Client: A glutamate on one of the target's helices takes three hydrogen bonds from my antibody's backbone. I want to understand the site around it. The target is tail assembly chaperone E/41/14-like protein, possibly just one domain: MSEKLTNEQVQARAEELEKVHGCKIHPLVFMTEEGGEQIVGYMKEPPRIVKLRVLDKSITGPMTAASECLESVLIKEASDPRILSESPENDKVFLGACVAATKIIELSTNQFKKK

My starting Fv is: VH: EVQLQESGPSLVKPSQTLSLTCSVTGDSRTSLITSWIRKFPGNKLEYMGYIFLGGDTKYHPSLKSRISITRDTSKNQYYLQLNSVTTEDTATYYCARGGLLYWGQGTSVTVSS VL: DIVLTQSPATLSVTPGDSVSLSCRASQSVRSFLHWYQQKSHESPRLLIKYVSESLSGIPSRFSGSGSGTDFTLSINSVETEDFGMYFCQQSRGGLFTFGGGTKLEIK

Predicted complex (target, then binder):
């Protein structure tokens, strides 16, 4: 019986990981397109240079930079193992995680929410 | 409502292996790690190490050669094994979850011949 | 290893007094510093996380401050239920470490 984690449960796990790793932890939470399976992962606050690479889409392509970010800072033992799976059947999860990571980095550079 | 209970022997002879069990009840989905901590006579606390739900561990460097933390997720139990104990391992042993938010009540272990 | 040094080792006070407990780190822990209370025959209890964030149900007379390497737990108007041991604990990285503790006792 596998249930979706609540926002409260996701945040509690993130806080626990913050203590273990001594840095801010960002939950990566998104739904698959096919029936709303919840995918949950956690990444450490990326280094500045990694954030700049993600934001500078003109040099490396946006998904390549996001995947390098995840390989660098994803907490694999706390995250859905499909996020960094190289199996083609898991591409939706991998790309969804890349999009989620990009959104987190973009939001952290903007003090005002987009309407 | 997360509840933790340590169990195991209260007396262990020098050179033997100390084995303790942490039984967890309640909502375990809020935590990914389980920790073991001990309190020595004289009120000094030592963090011994932790285990992730998936099995990965990290141990205090001074204990690394003697300690093993394992788990059985089907029973929601976590185990501490400390090899080759001496009288200096006499302590109250605690398990904790949620980044040391939820603690067991502790179990007193004396190492003596 | 990040060493946490707590002072004083023992603090004798009368109920109603206000006190401050010190915790100093051997290197910066930024804001990853937490305070625990342990009364006789009880397990440690988290009071304050991340320097100054009180847990639900913790009396408002407890407060924390500091940053980097120098941290303080303050208790305004100590009550008889407050006597016991107080520990700081860091979670900056690697494994957690605890300070040596401060005993708060009645005098």
């Amino acid at each position: 019986m596998s249930e979706k984690l609540t926002n409260e449960q996701v945040q509690a796990r993130a806080e626990e990981l913050e203590k273990v790793h001594g840095c801010k932890i960002h939950p990566l939470v998104f739904m698959t397109e096919e029936g709303g399976e919840q995918i949950v992962g956690y990444m450490k606050e990326p280094p500045r240079i990694v954030k700049l690479r993600v934001l500078d889409k003109s040099i490396t392509g946006p998904m390549t930079a996001a995947s390098e970010c995840l390989e660098s800072v994803l907490i694999k033992e706390a995250s859905d193992p499909r996020i960094l799976s190289e199996s083609p059947e898991n591409d939706k999860v991998f790309l969804g995680a890349c999009v989620a990571a990009t959104k987190i980095i973009e939001l952290s550079t903007n003090q005002f929410k987009k309407k | 409502e997360v509840q933790l209970q340590e169990s195991g022997p209260s007396l262990v002879k020098p050179s033997q292996t100390l084995s303790l069990t942490c039984s967890v009840t309640g909502d375990s989905r809020t935590s990914l790690i389980t920790s073991w901590i001990r309190k020595f006579p004289g009120n000094k606390l030592e963090y011994m190490g932790y285990i992730f739900l998936g099995g990965d561990t990290k141990y205090h460097p001074s204990l690394k050669s003697r300690i093993s933390i394992t788990r059985d997720t089907s029973k929601n139990q976590y185990y501490l094994q400390l090899n080759s104990v001496t009288t200096e391992d006499t302590a109250t042993y605690y398990c904790a979850r949620g980044g040391l938010l939820y603690w067991g009540q502790g179990t007193s272990v004396t190492v003596s011949s | 290893d990040i060493v946490l040094t707590q002072s004083p080792a023992t603090l004798s006070v009368t109920p109603g007094d206000s006190v401050s407990l010190s915790c100093r780190a051997s290197q910066s822990v930024r804001s990853f510093l937490h305070w625990y209370q342990q009364k006789s025959h009880e397990s440690p209890r988290l009071l304050i996380k991340y320097v100054s964030e009180s847990l639900s149900g913790i009396p408002s007379r407890f407060s924390g401050s500091g940053s980097g390497t120098d941290f303080t737990l303050s208790i305004n108007s100590v009550e008889t239920e407050d006597f016991g041991m107080y520990f700081c604990q860091q979670s900056r990285g690697g494994l957690f470490t605890f300070g040596g503790g401060t005993k708060l006792e009645i005098k």

Consultant: The structures and changes in binding we discuss are all predictions, not measurements. HC and LC mark the heavy and light chains, each numbered sequentially, and unlabelled residues are the target's. That glutamate is Glu16. Each step is compared with the parent sequence, the best design so far.

Client: What does HC T30R with LC F32T/S91E do?

Consultant: HC Thr30 rests on Ala12, LC Phe32 on Gly22 and Cys23, and LC Ser91 on Lys19. The combination is predicted to weaken binding. No reliable pose emerges, so the cause is unclear.

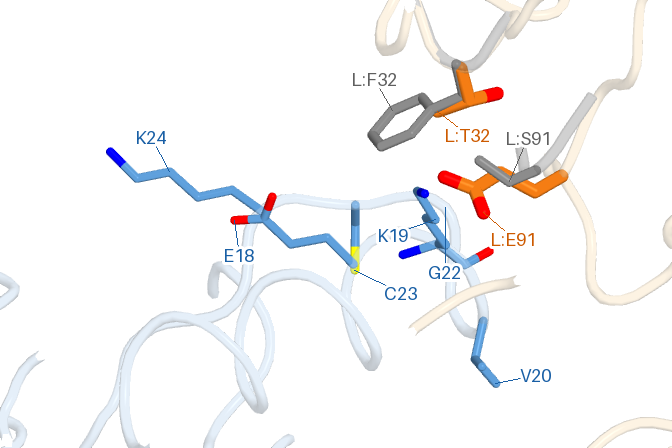
LC F32T/S91E overlaid on the parent pose near Lys19, Gly22 and Cys23, with old side chains gray, new ones orange and target residues blue. These views use one predicted model apiece and draw its polar contacts as dashes; the discussion ignores those that don't recur across predictions.

Client: And LC H34R/S91G/R92F?

Consultant: LC His34 and LC Ser91 touch Lys19, while LC Arg92 hydrogen-bonds to the Gly22 backbone. These mutations are predicted to impair binding. The placement is uncertain, but an arginine beside Lys19 could bring charge repulsion.

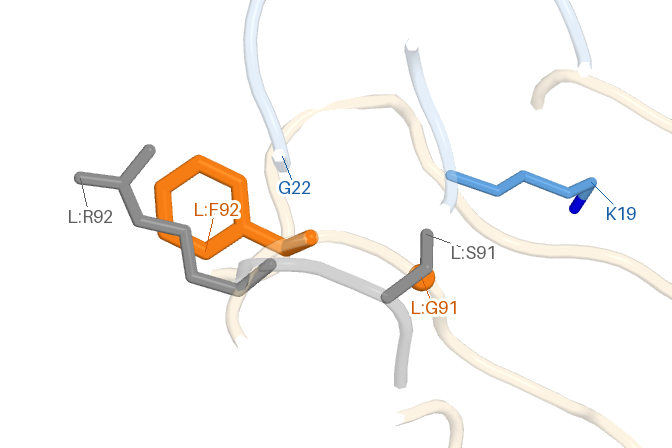
LC S91G/R92F with Lys19 and Gly22.

Client: What about HC R29Y/S31E/D56E?

Consultant: HC Arg29 hydrogen-bonds to the Glu3 backbone and, through its own backbone, to Arg13. HC Ser31 grazes Arg13 and Glu16, and HC Asp56 lies near the like-charged Glu77. This set is predicted to weaken binding. It has no dependable pose, though added negative charge near Glu16 may contribute.

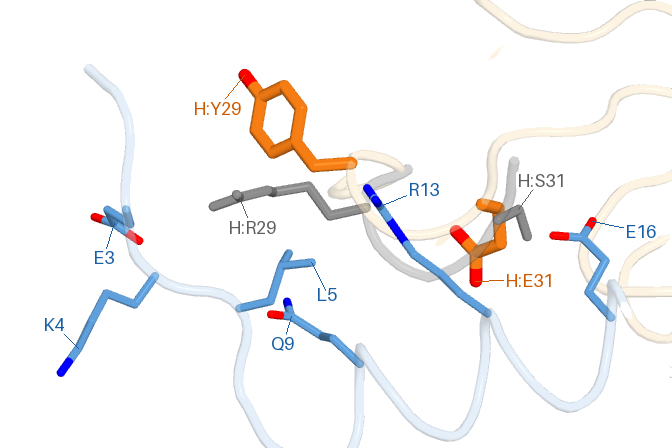
HC R29Y/S31E overlaid on the parent pose near Glu3, Arg13 and Glu16.

Client: How does HC L32G with LC F32M fare?

Consultant: HC Leu32 nestles against Arg13, Leu17 and Ala78, its backbone bonded to Glu16. LC Phe32 covers Gly22 and Cys23. The pair is predicted to impair binding. The geometry is unresolved, but glycine would presumably leave the leucine's nonpolar patch uncovered.

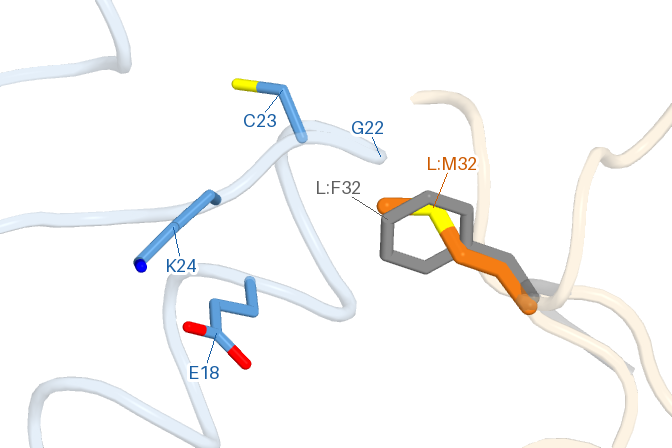
LC F32M overlaid on the parent pose near Gly22 and Cys23.

Client: And HC L32Q with LC R30F?

Consultant: That replaces the same leucine, plus an arginine that just brushes Gly22. It is predicted to weaken binding, with no trustworthy pose. A polar amide may suit Leu17 and Ala78 poorly, although neither mutation is isolated.

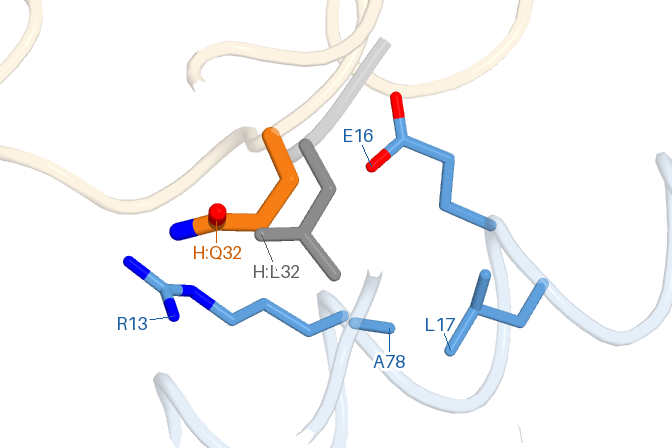
HC L32Q overlaid on the parent pose near Arg13, Leu17 and Ala78.

Client: What happens with HC R29K/T30S?

Consultant: HC Arg29 bonds to the Glu3 backbone and sits near the equally positive Arg13, while HC Thr30 touches Ala12. This step is predicted to improve binding and becomes the parent sequence. The lysine forms a salt bridge with Glu3, lies along Leu5 and Gln9, and keeps the backbone bond to Arg13. The serine makes only glancing contact. Better charge pairing is a plausible reason, but the mutations come together.

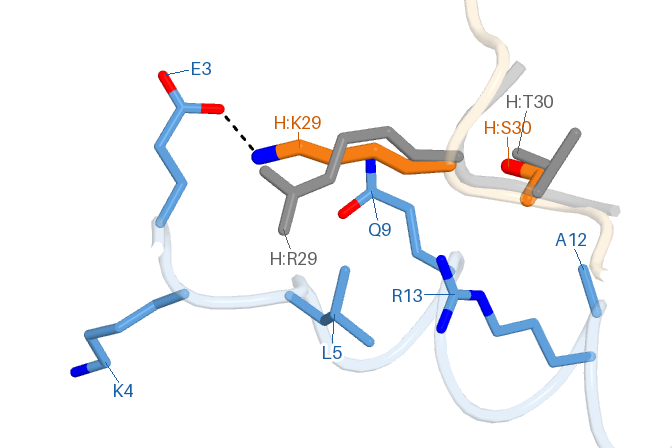
HC R29K/T30S with Glu3, Leu5, Gln9, Ala12 and Arg13.

Client: What of HC K29D/F52H/G98Q?

Consultant: HC Lys29 holds that salt bridge, HC Phe52 leans on Leu17 and Glu77, and HC Gly98 skims Glu16 and Lys19. Together the mutations are predicted to impair binding severely. No pose is convincing, though aspartate would be expected to repel Glu3.

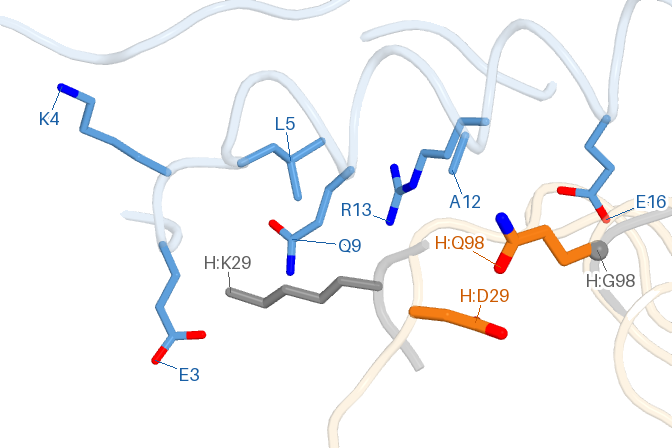
HC K29D/G98Q overlaid on the parent pose near Glu3 and Glu16.

Client: And HC D27T/I33W?

Consultant: HC Asp27 hydrogen-bonds to Gln9. HC Ile33 fits against Glu16 and Val20, and bonds to Glu16 through its backbone. The change is predicted to weaken binding greatly. Without a reliable pose, I can only suggest that tryptophan is too bulky there.

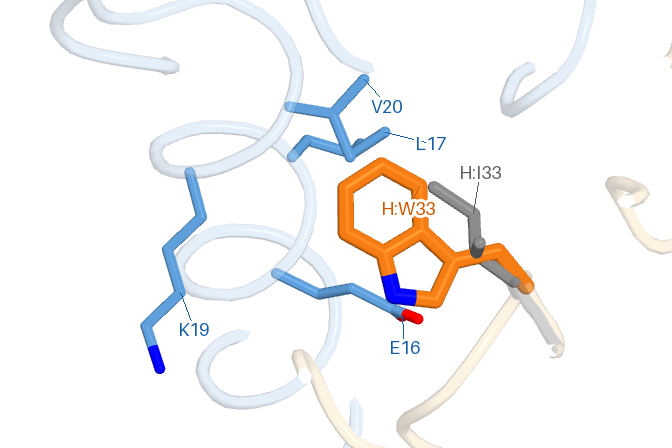
HC I33W overlaid on the parent pose near Glu16 and Val20.

Client: How about HC G99L with LC F96G?

Consultant: The HC Gly99 backbone bonds to Lys19, and LC Phe96 covers Lys19 and Val20. This pair is predicted to impair binding. The leucine contacts Glu15, Glu16 and Lys19, but the glycine makes no lasting contact. The antibody shifts, gaining a few contacts while losing the Glu3 salt bridge and the Gln9 hydrogen bond. Added bulk and the missing ring could both be responsible.

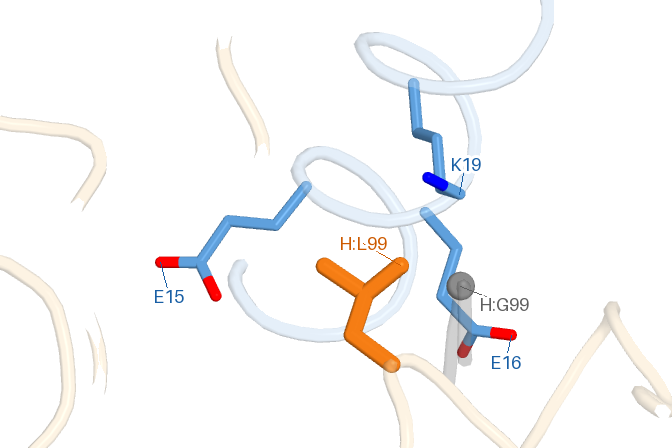
HC G99L with Glu15, Glu16 and Lys19.

Client: What does HC S31N with LC R92Q/F96Y do?

Consultant: In this parent sequence, HC Ser31 grazes Arg13 and Glu16, LC Arg92 grazes His21 and Gly22, and LC Phe96 lies on Lys19 and Val20. The trio is predicted to weaken binding sharply. No dependable pose is available to explain it.

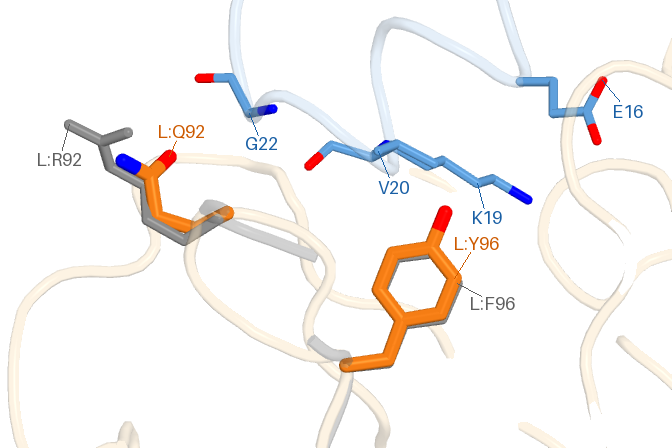
LC R92Q/F96Y overlaid on the parent pose near Lys19, Val20 and Gly22.

Client: And LC F32Y/R92Y?

Consultant: LC Phe32 sits on Gly22 and Cys23, with LC Arg92 at the fringe by His21 and Gly22. The two tyrosines are predicted to strengthen binding, and both carry forward. LC Tyr32 keeps the ring contacts and adds packing and a hydrogen bond with Glu18, while LC Tyr92 remains peripheral. LC Ser91 gains a backbone bond to Gly22, though the Gln9 bond and the HC Leu32 contact with Leu17 lapse. A hydroxyl reaching Glu18 is a likely, but not isolated, explanation.

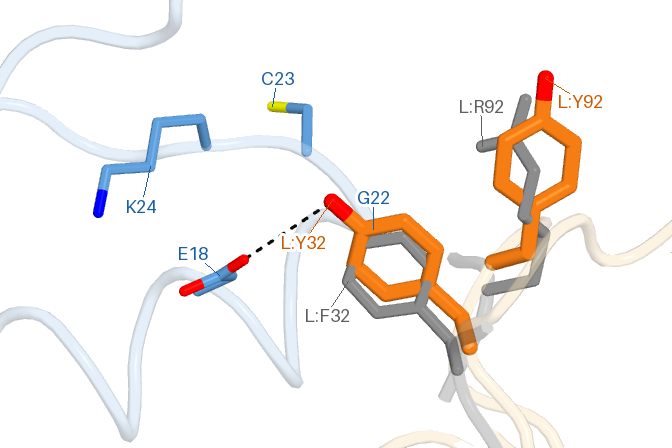
LC F32Y/R92Y with Glu18, Gly22 and Cys23.

Client: What about HC G98N/G99A?

Consultant: These glycines bond through their backbones to Glu16 and Lys19, respectively. The mutations are predicted to leave binding about the same, so the parent sequence stands. Both new residues make backbone bonds to Glu16, and the alanine touches Glu16 and Lys19 but loses the Lys19 bond. The gains and losses may cancel.

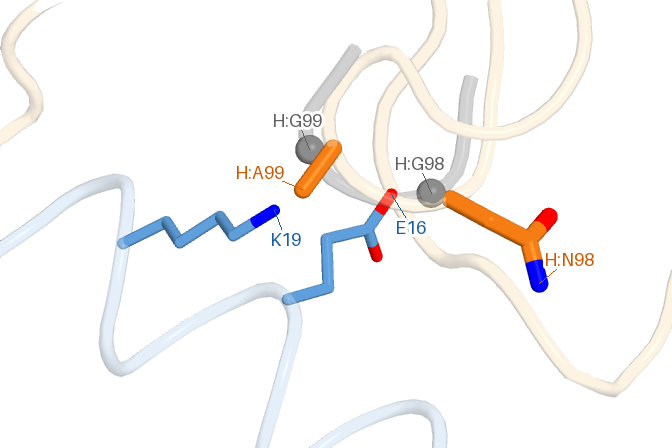
HC G98N/G99A with Glu16 and Lys19.

Client: And HC G98N with LC S91T/G93N?

Consultant: HC Gly98 bonds to Glu16, LC Ser91 touches Lys19 and bonds to the Gly22 backbone, and LC Gly93 has no consistent contact. This combination is predicted to improve binding, making it the parent sequence. HC Asn98 keeps its bond, LC Thr91 keeps only Lys19, and LC Asn93 stays clear. The Gln9 and Leu17 contacts return and HC Gly99 gains a bond to Glu16, while LC Tyr36 loses one to Lys19. The benefit may be indirect, and no single mutation can be credited.

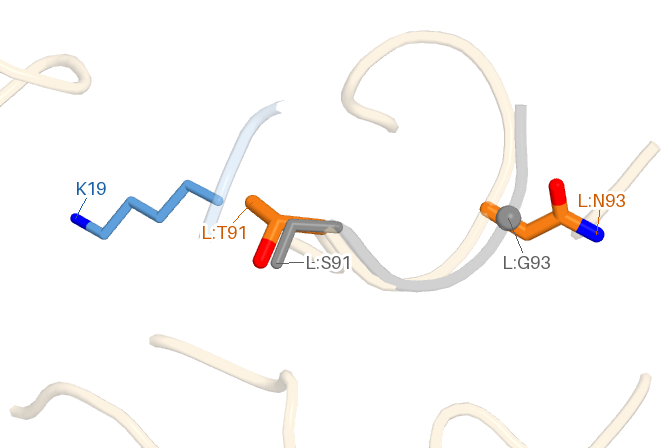
LC S91T/G93N with Lys19.

Client: How does HC D56Y with LC F96W fare?

Consultant: HC Asp56 is near Glu77, and LC Phe96 lies over Lys19 and Val20. The pair is predicted to weaken binding. The tyrosine finds no stable contact, while the tryptophan keeps the packing and bonds to the Lys19 backbone. These contacts do not explain the loss.

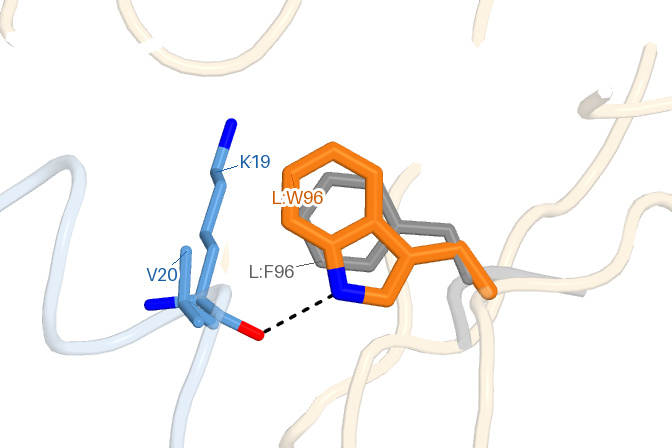
LC F96W with Lys19 and Val20.

Client: And LC F96W with HC G54N?

Consultant: HC Gly54 has no regular target contact, and the phenylalanine is as before. Binding is predicted to change little, and neither mutation is kept. The asparagine reaches Glu77 and the tryptophan repeats its bond, but HC Tyr50 leaves Val20. Tryptophan seems tolerable, which casts suspicion on HC D56Y in the previous step.

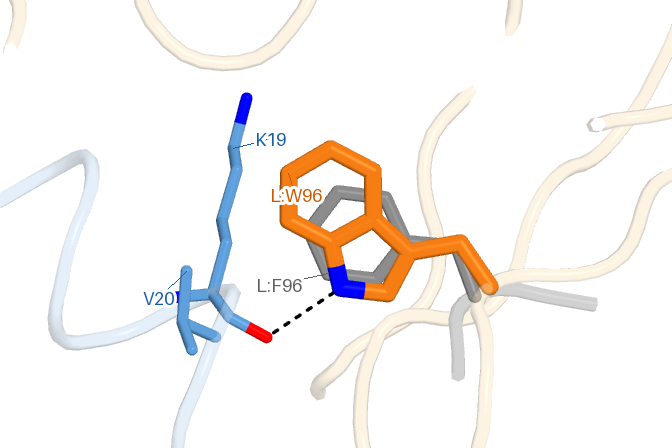
LC F96W beside Lys19 and Val20.

Client: What if LC F96W comes with HC G99A?

Consultant: Alongside the same phenylalanine, HC Gly99 now bonds to both Glu16 and Lys19. Predicted binding holds roughly steady, as does the parent sequence. The tryptophan again bonds to Lys19, and the alanine trades its own Lys19 bond for packing. The Glu3 salt bridge disappears, perhaps offsetting any gain.

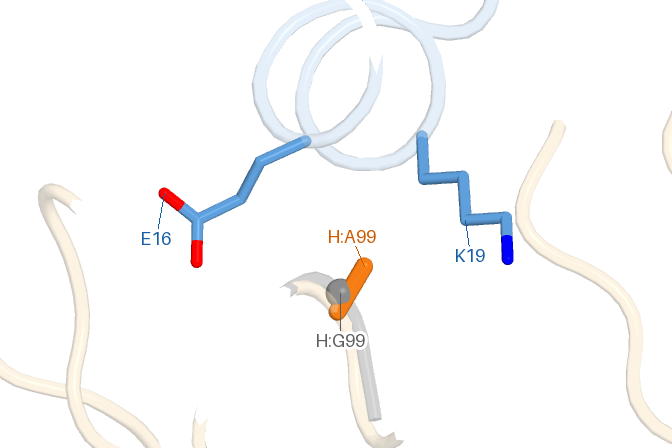
HC G99A with Glu16 and Lys19.

Client: And HC L32Y/Y50F/F52V?

Consultant: HC Leu32 contacts Arg13, Leu17 and Ala78, HC Tyr50 contacts Val20, and HC Phe52 contacts Leu17 and Glu77. These mutations are predicted to impair binding greatly. No credible pose remains, possibly because all three reshape one largely nonpolar surface.

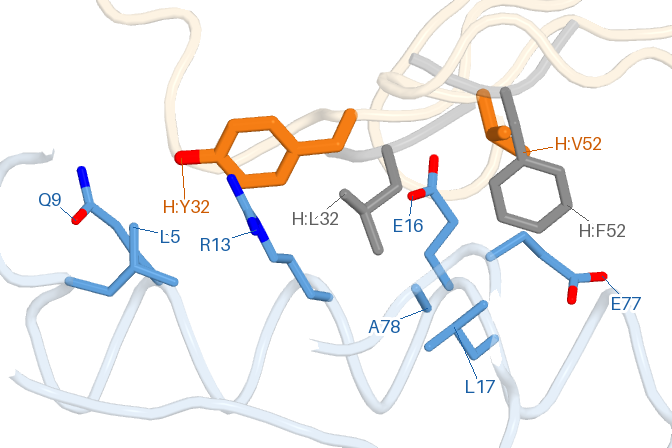
HC L32Y/F52V overlaid on the parent pose near Arg13, Leu17, Glu77 and Ala78.

Client: Which design comes out best?

Consultant: The one with HC R29K/T30S/G98N and LC F32Y/S91T/R92Y/G93N. It is predicted to bind far more strongly than the start, with moderate confidence in its interface: VH: EVQLQESGPSLVKPSQTLSLTCSVTGDSKSSLITSWIRKFPGNKLEYMGYIFLGGDTKYHPSLKSRISITRDTSKNQYYLQLNSVTTEDTATYYCARNGLLYWGQGTSVTVSS VL: DIVLTQSPATLSVTPGDSVSLSCRASQSVRSYLHWYQQKSHESPRLLIKYVSESLSGIPSRFSGSGSGTDFTLSINSVETEDFGMYFCQQTYNGLFTFGGGTKLEIK

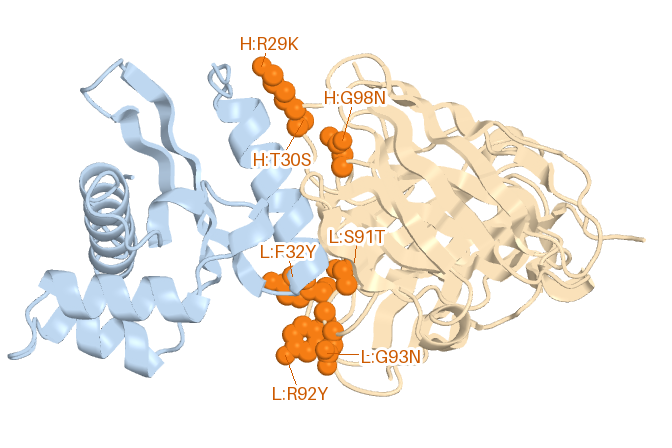
The final complex, with the target pale blue, the antibody pale orange and side chains that differ from the start as orange spheres.

Client: So what does this target want?

Consultant: The predictions favor surrounding Glu16 with backbone hydrogen bonds from HC Leu32, Ile33, Asn98 and Gly99, with position 99 kept small. They favor nonpolar cover for Leu17, Val20 and Ala78 from HC Leu32, Ile33, Tyr50 and Phe52. Lys19 is flanked by LC His34, Thr91 and a large aromatic at LC 96. At the edges, they favor HC Lys29 pairing with Glu3 and LC Tyr32 bonding to Glu18.

With the caution that every step combines mutations, they argue against replacing HC Leu32 or Phe52, enlarging HC Ile33, removing the rings at LC 32 or 96, and placing acids beside Glu3 or Glu16.